# Substitutions in a nanobody against an Acinetobacter DUF2237 domain-containing protein

Target sequence: MSIHPDPNINRLNVLGEPLSSCCFDPITGYFRNGFCHTATTDLGQHTVCAQMTSEFLNYSQKVGNDLITPFPEAGFPGLKPGDFWCICVTRWVDAYQDGYAPPIKIQACHQAALSYVPLDVLMDYAV

Starting nanobody, numbered sequentially along the chain: EVQLVESGGGLVQAGGSLRLSCVASGIDLDKNAIAWYRQPPGNERDWVATIARDKTFYADSVKGRFTVSRDNAKNTLYLQMNSLEPEDTATYYCWDVANSIWGQGTLVTVSS

Predicted starting complex, target first:
């Protein structure tokens, strides 16, 4: 194993390049900094930058993940079709398995998502 | 079990070309991204390029000069480097993004 300094893996996307921003309006991310950054405190693993569709939003509401209703106390604005948002990777995977996965901004998906979903699956949804 | 081995580095004159190889073992190139990184002497590692399935991505500093390709039969990736400049002098590594494993590196020296 090489002893060379590793890249800053906390700052990389699923392609191994520097993580791109997801969205600043609405401002997204576990840290509300516009990036799908994560940390050990991020139990939901908000690592997938997804573009909302009507189908995904309605599906998510039905399965107990309401992304439509604003919740200002938690800084959650409520989402509309077309919005980009850093969502829980397991919620994206559930939607994929049920046929409702939304498109993703692949360069804004954090590398940690690969612990939950293979890259080839994510690549099929890249916009 | 996953192993990456780079080769093809050497000394080349500015304006010249080199082709690097990265032989991958234990990974399916259709399911994984492999990135090329480089570490100039005394500096941090910089991202160079990534290949994922049939798509390639490049850092701005190498676009138009470097090309990534693969040979699935040999499970090998190539980095074709053209129009080399002294600033391209670095140890070049390939890196398996999903498993966080990289090779031993291959040194490229571009003389002016």

All structures and outcomes here are computed predictions, and none has been checked by experiment.

## K55R

The first variant, K55R in the nanobody's CDR2, is predicted to boost binding. Lysine rests against the target's helical residue M123, and arginine does the same. The larger, flatter end of arginine may suit that surface, but the contacts show no clear reason for the gain. This variant becomes the current lead.

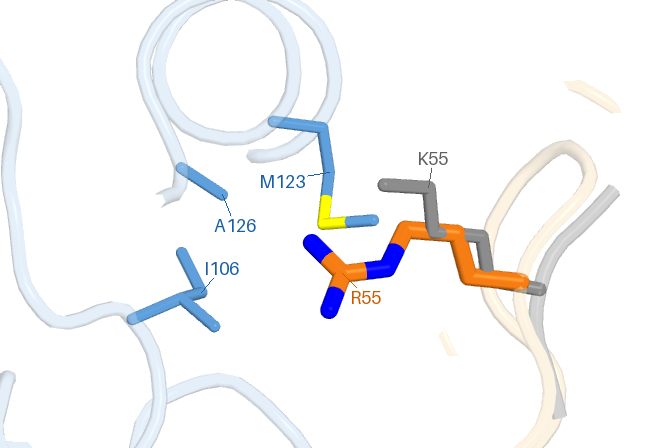
K55R near target residues I106, M123 and A126, with the old side chain in gray, the new one in orange and the target in blue. Dashes in these pictures mark polar contacts in a single prediction; the description keeps to bonds found in a majority of the models.

## R53T

R53T, also in CDR2, ranks far worse than the current lead. The arginine lies against the target's D120 and M123, hydrogen bonds to the backbone of D120 and forms a salt bridge with D124. With threonine, the model cannot place the nanobody reliably. A short, neutral side chain probably lacks both the reach and the charge for this acidic patch, and R53 stays.

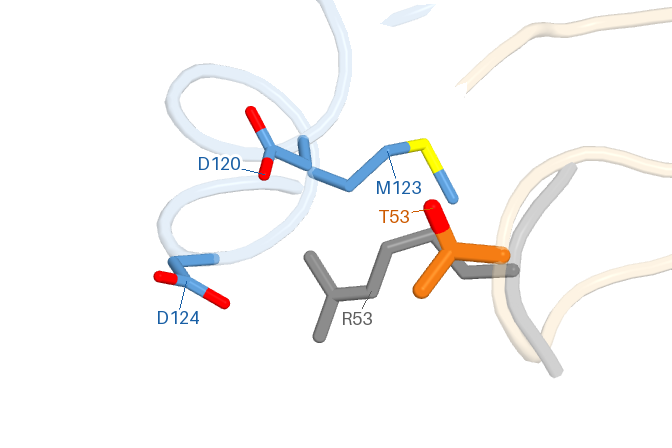
R53T laid onto the earlier design's pose, with target residues D120, M123 and D124.

## N32S

In CDR1, N32S is predicted to diminish binding. Asparagine only grazes the target's L119, as does the smaller serine, so the contacts leave the loss unexplained. The substitution is dropped.

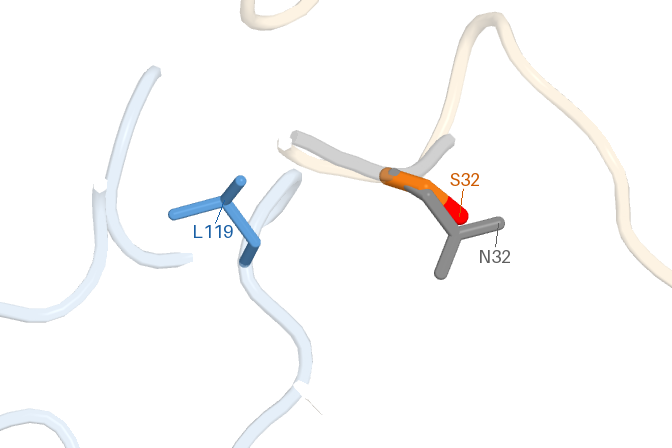
N32S beside target residue L119.

## N32V/A98S

Combining N32V in CDR1 with A98S in CDR3 gives a variant that ranks better. Valine keeps the faint contact with the target's L119. Serine brushes the target's L114, as alanine does, and now L119 too. Elsewhere, the nanobody's framework residue R45 gains a hydrogen bond to the backbone of the target's P5.

A nonpolar valine may be a better neighbor for leucine than asparagine is, but neither substitution can be credited separately. Both join K55R in the current lead.

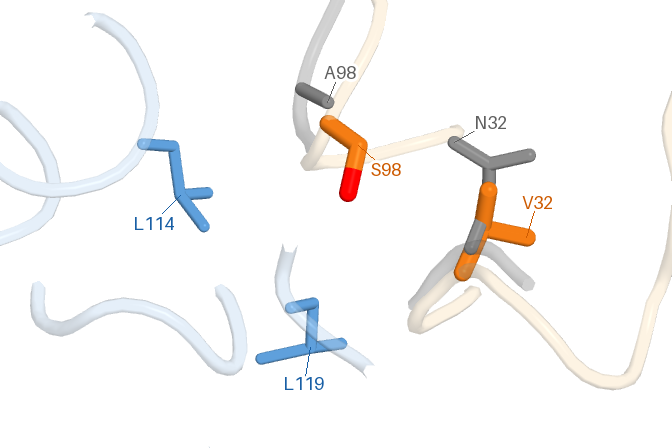
N32V/A98S with target residues L114 and L119.

## R55F/F57Y

The CDR2 pair R55F/F57Y is predicted to diminish binding sharply. In the current lead, R55 meets the target's M123 while F57 sits against its L15 and Q107. The variant has no dependable docked structure. Losing the positive charge, adding a ring or adding a hydroxyl could each be responsible, and neither substitution is kept.

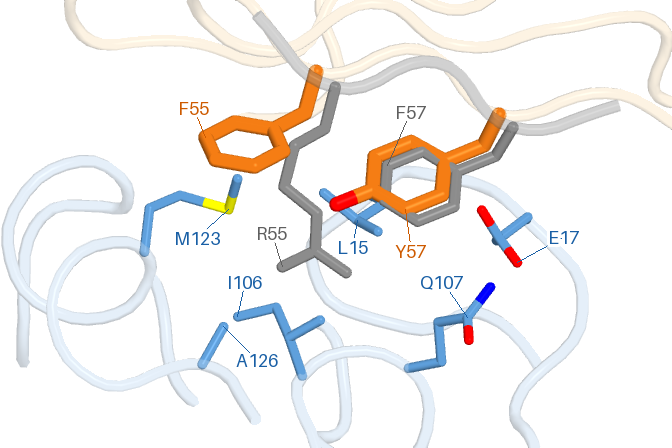
R55F/F57Y among target residues L15, E17, I106, Q107, M123 and A126.

## F57T

F57T ranks far better than the current lead. Phenylalanine's contacts with the target's L15 and Q107 give way to a hydrogen bond between threonine and the target's loop residue E17. The pose also shifts, bringing the nanobody's R55 against L15. Nanobody residues Y37 and A52 lose contact with the target's P7 and M123, respectively, and the bond from R45 to P5 disappears.

A small hydroxyl side chain can bond to glutamate where a phenyl ring cannot, and removing the ring may let CDR2 settle more favorably against the loop. Here a better ranking comes despite several lost contacts. F57T is carried into the current lead.

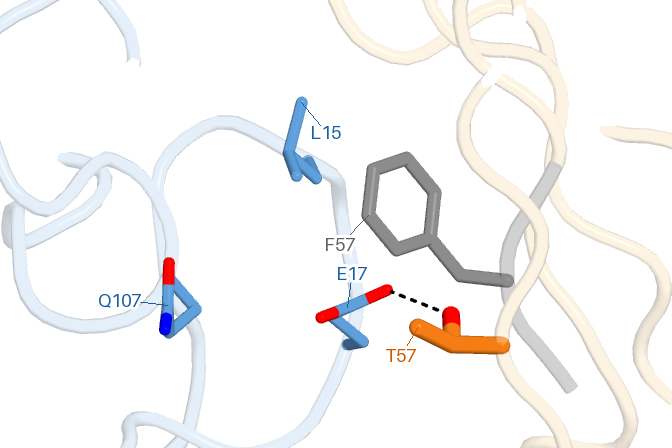
F57T with target residues L15, E17 and Q107.

## A33G/S98F

A large predicted drop in binding follows A33G/S98F, which alters CDR1 and CDR3. Beforehand, A33 nestles against the target's L15 and S98 lightly touches its L119. Afterwards, the placement of the nanobody is uncertain. Glycine removes a methyl group and loosens the backbone, while phenylalanine may be too bulky for its site, so either could be the cause. The current lead stands.

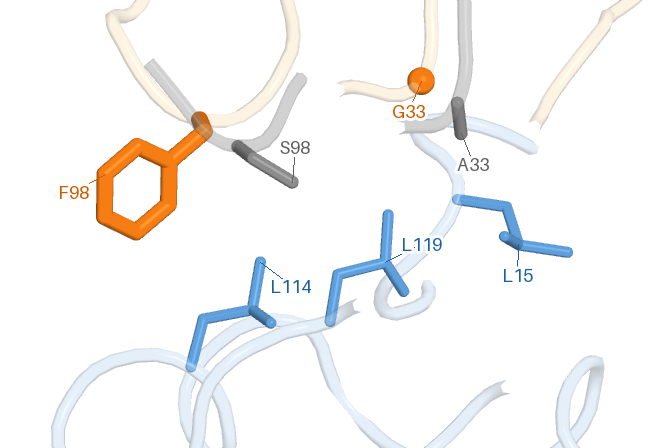
A33G/S98F near target residues L15, L114 and L119.

## A33R

A33R on its own ranks much worse. Alanine's methyl group meets the target's L15, whereas the arginine variant yields no trustworthy pose. A long, charged side chain probably cannot fit into this close, nonpolar contact, and alanine is retained.

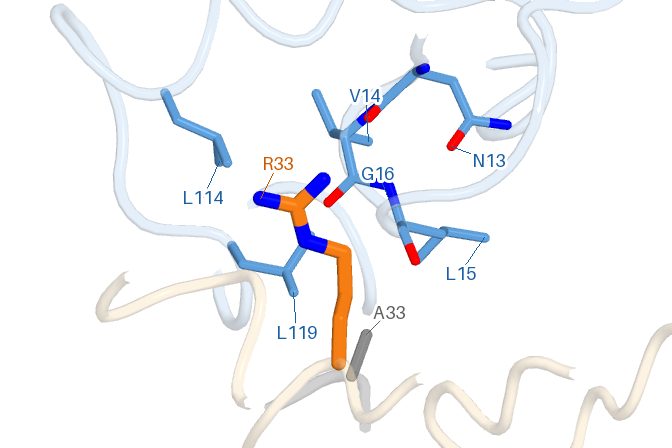
A33R laid onto the earlier design's pose, with target residues N13, V14, L15, G16, L114 and L119.

## R55G

Removing a CDR2 side chain with R55G is predicted to diminish binding greatly. In the current lead's pose, arginine lies along the target's L15 and forms a salt bridge with E17. Glycine makes no lasting contact with the target. Arginine seems to do two jobs here, offering a hydrocarbon stem to the leucine and a charged tip to the glutamate, and it remains in place.

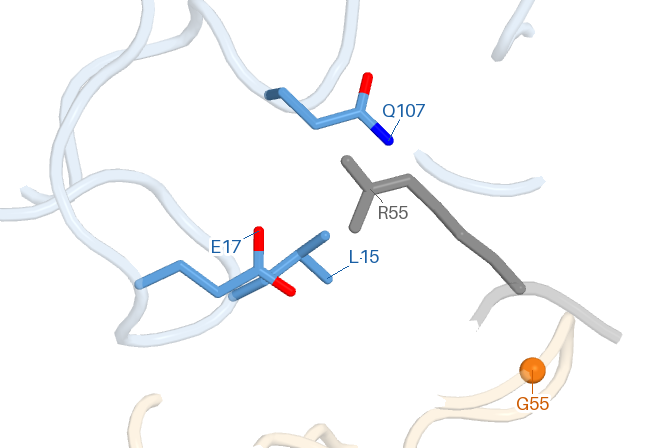
R55G with target residues L15, E17 and Q107.

## T50H

With T50H in CDR2, the variant ranks far worse. Threonine fits against the target's L15 and E17, and with histidine the model finds no convincing arrangement of the complex. The imidazole ring may need more room than the loop allows. T50 stays.

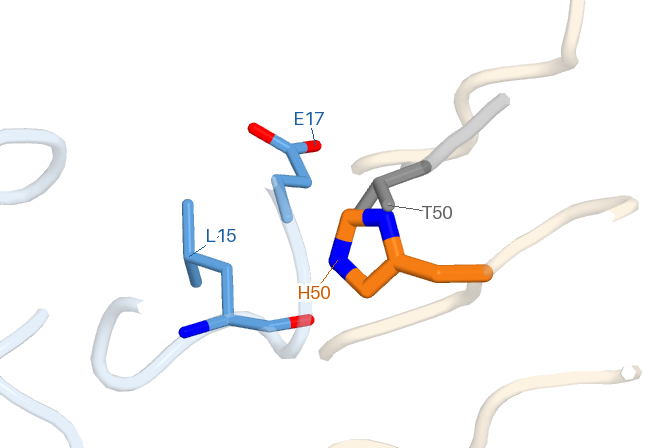
T50H beside target residues L15 and E17.

## A33V/W95T

A33V in CDR1 together with W95T in CDR3 is predicted to diminish binding by a wide margin. Valine keeps alanine's contact with the target's L15 and also reaches L119. Tryptophan covers the target's L12 and G16, but the threonine replacing it has no consistent partner. Elsewhere, the nanobody's A52 regains M123 and its R53 forms a salt bridge with D120, while its K31 loses D120 and its R55 loses L15.

Glycine leaves the target's backbone exposed to a broad, flat ring, so removing tryptophan is a plausible cause, though valine may contribute. The pair is discarded.

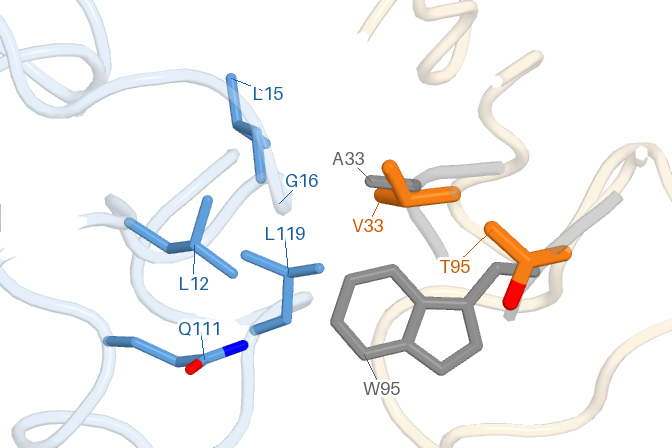
A33V/W95T among target residues L12, L15, G16, Q111 and L119.

## V32W/A35S

The CDR1 variant V32W/A35S ranks worse. Despite its size, tryptophan only skims the target's L119 and M123, just as valine does. Alanine 35 is in marginal contact with the target's L15 and G16, and serine there forms a hydrogen bond to the L15 backbone. Meanwhile, the nanobody's T50 loses its contact with L15.

The new bond may come at the expense of neighboring packing, although the two substitutions cannot be judged apart. Neither enters the current lead.

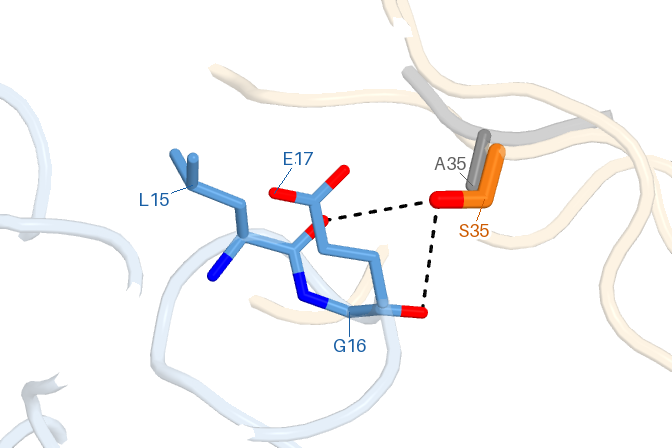
A35S with target residues L15, G16 and E17.

## R53T/T57E

Predicted binding falls steeply with R53T/T57E in CDR2. In the current lead, R53 touches the target's M123 and pairs with D124, and T57 hydrogen bonds to the target's E17. No reliable complex emerges for the variant.

Glutamate would put a negative charge near E17, which is likely unfavorable. However, R53T alone has a similarly large effect in an earlier design, so this result says little about T57E itself. Both are left behind.

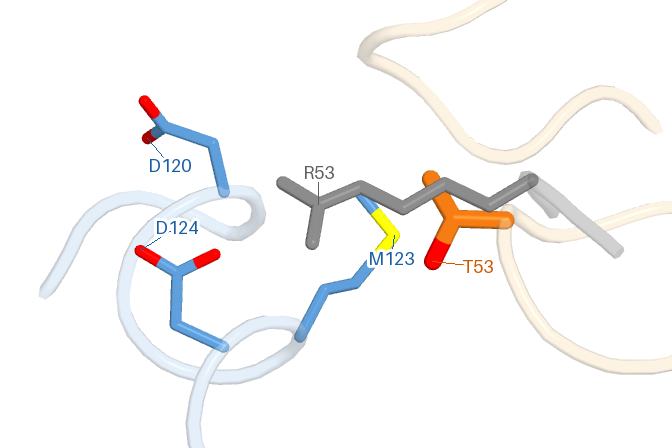
R53T laid onto the earlier design's pose, showing target residues D120, M123 and D124.

## R55K

Restoring the starting residue with R55K ranks worse. Arginine's contact with the target's L15 and its salt bridge with E17 both vanish, and lysine merely brushes the target's Q107. Positive charge alone therefore seems insufficient, and the reach and shape of arginine's guanidinium group probably matter. The comparison agrees with K55R in the earlier pose, and arginine is kept.

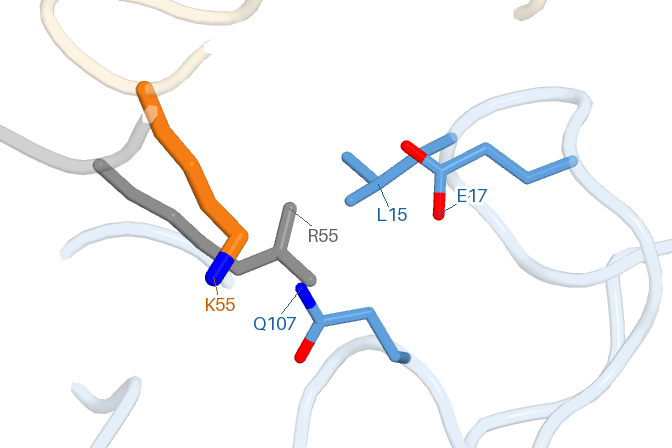
R55K near target residues L15, E17 and Q107.

## S98P

S98P in CDR3 leaves predicted binding essentially unchanged. Proline makes fuller contact with the target's L119 than serine does, and the nanobody's Y37 and W102 both pick up the target's P7. Why these additions bring no benefit is not evident from the contacts. The current lead keeps serine.

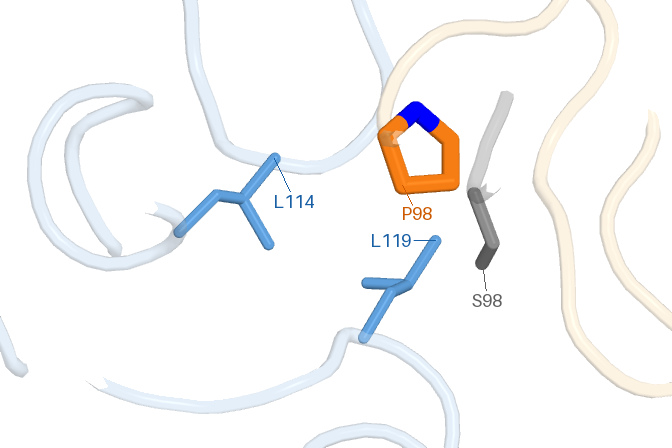
S98P with target residues L114 and L119.

## T50I

T50I in CDR2 is predicted to diminish binding severely. Threonine touches the target's L15 and E17, while the isoleucine variant cannot be docked with any certainty. Isoleucine shares threonine's branching but is larger and has no hydroxyl. Taken with T50H, this suggests a tight site that needs threonine's size, its hydroxyl or both. The substitution is not adopted.

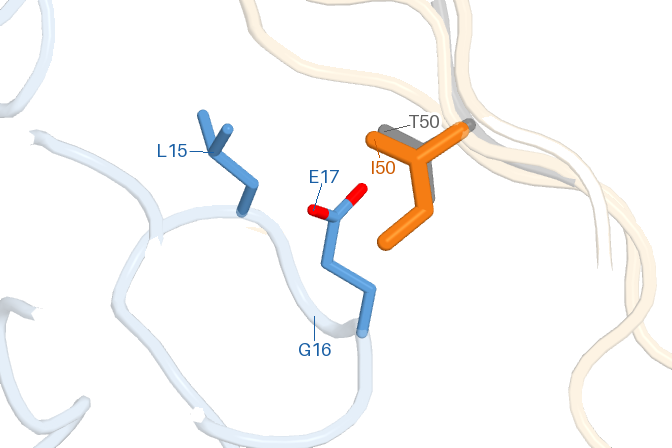
T50I laid onto the earlier design's pose, with target residues L15, G16 and E17.

## The resulting design

The best design overall is the variant that introduces F57T, carrying N32V/K55R/F57T/A98S relative to the start. It ranks far better than the starting nanobody, and its interface is predicted with confidence.

Final sequence: EVQLVESGGGLVQAGGSLRLSCVASGIDLDKVAIAWYRQPPGNERDWVATIARDRTTYADSVKGRFTVSRDNAKNTLYLQMNSLEPEDTATYYCWDVSNSIWGQGTLVTVSS

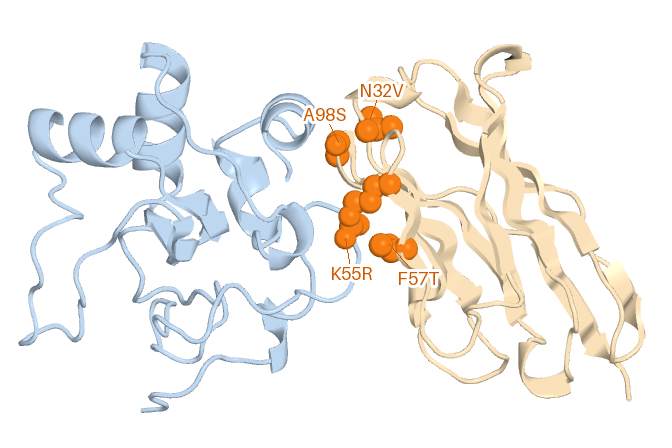
The whole final complex, with the target in pale blue, the nanobody in pale orange and the side chains that differ from the start as orange spheres.

## What this target wants from a binder

The predictions favor a close fit around the target's loop from L12 to P18. Nanobody residues A33, T50, R55 and V97 surround L15, and W95 covers L12 and G16. From the framework, Y37 hydrogen bonds to the G16 backbone and W47 rests on E17 and P18. Y37, W47 and V97 are never varied, so their importance is inferred from contacts alone.

The target's acidic residues appear to call for well-placed polar partners. At E17, the predictions favor a small hydroxyl side chain, threonine, at nanobody position 57, and arginine over lysine or glycine at 55. On the helical side, R53 supplies a long, positive side chain that meets M123 and pairs with D124, while K31 touches D120.

The predictions argue against shortening either of those arginines, enlarging T50 or placing a long, charged residue at 33. Keeping the large aromatic at 95 also looks prudent, though that evidence comes from a double substitution. Positions 32 and 98 sit at the edge of the interface, where valine and serine are favored as a pair and proline at 98 does about as well. An added contact or hydrogen bond is not enough by itself to boost predicted binding.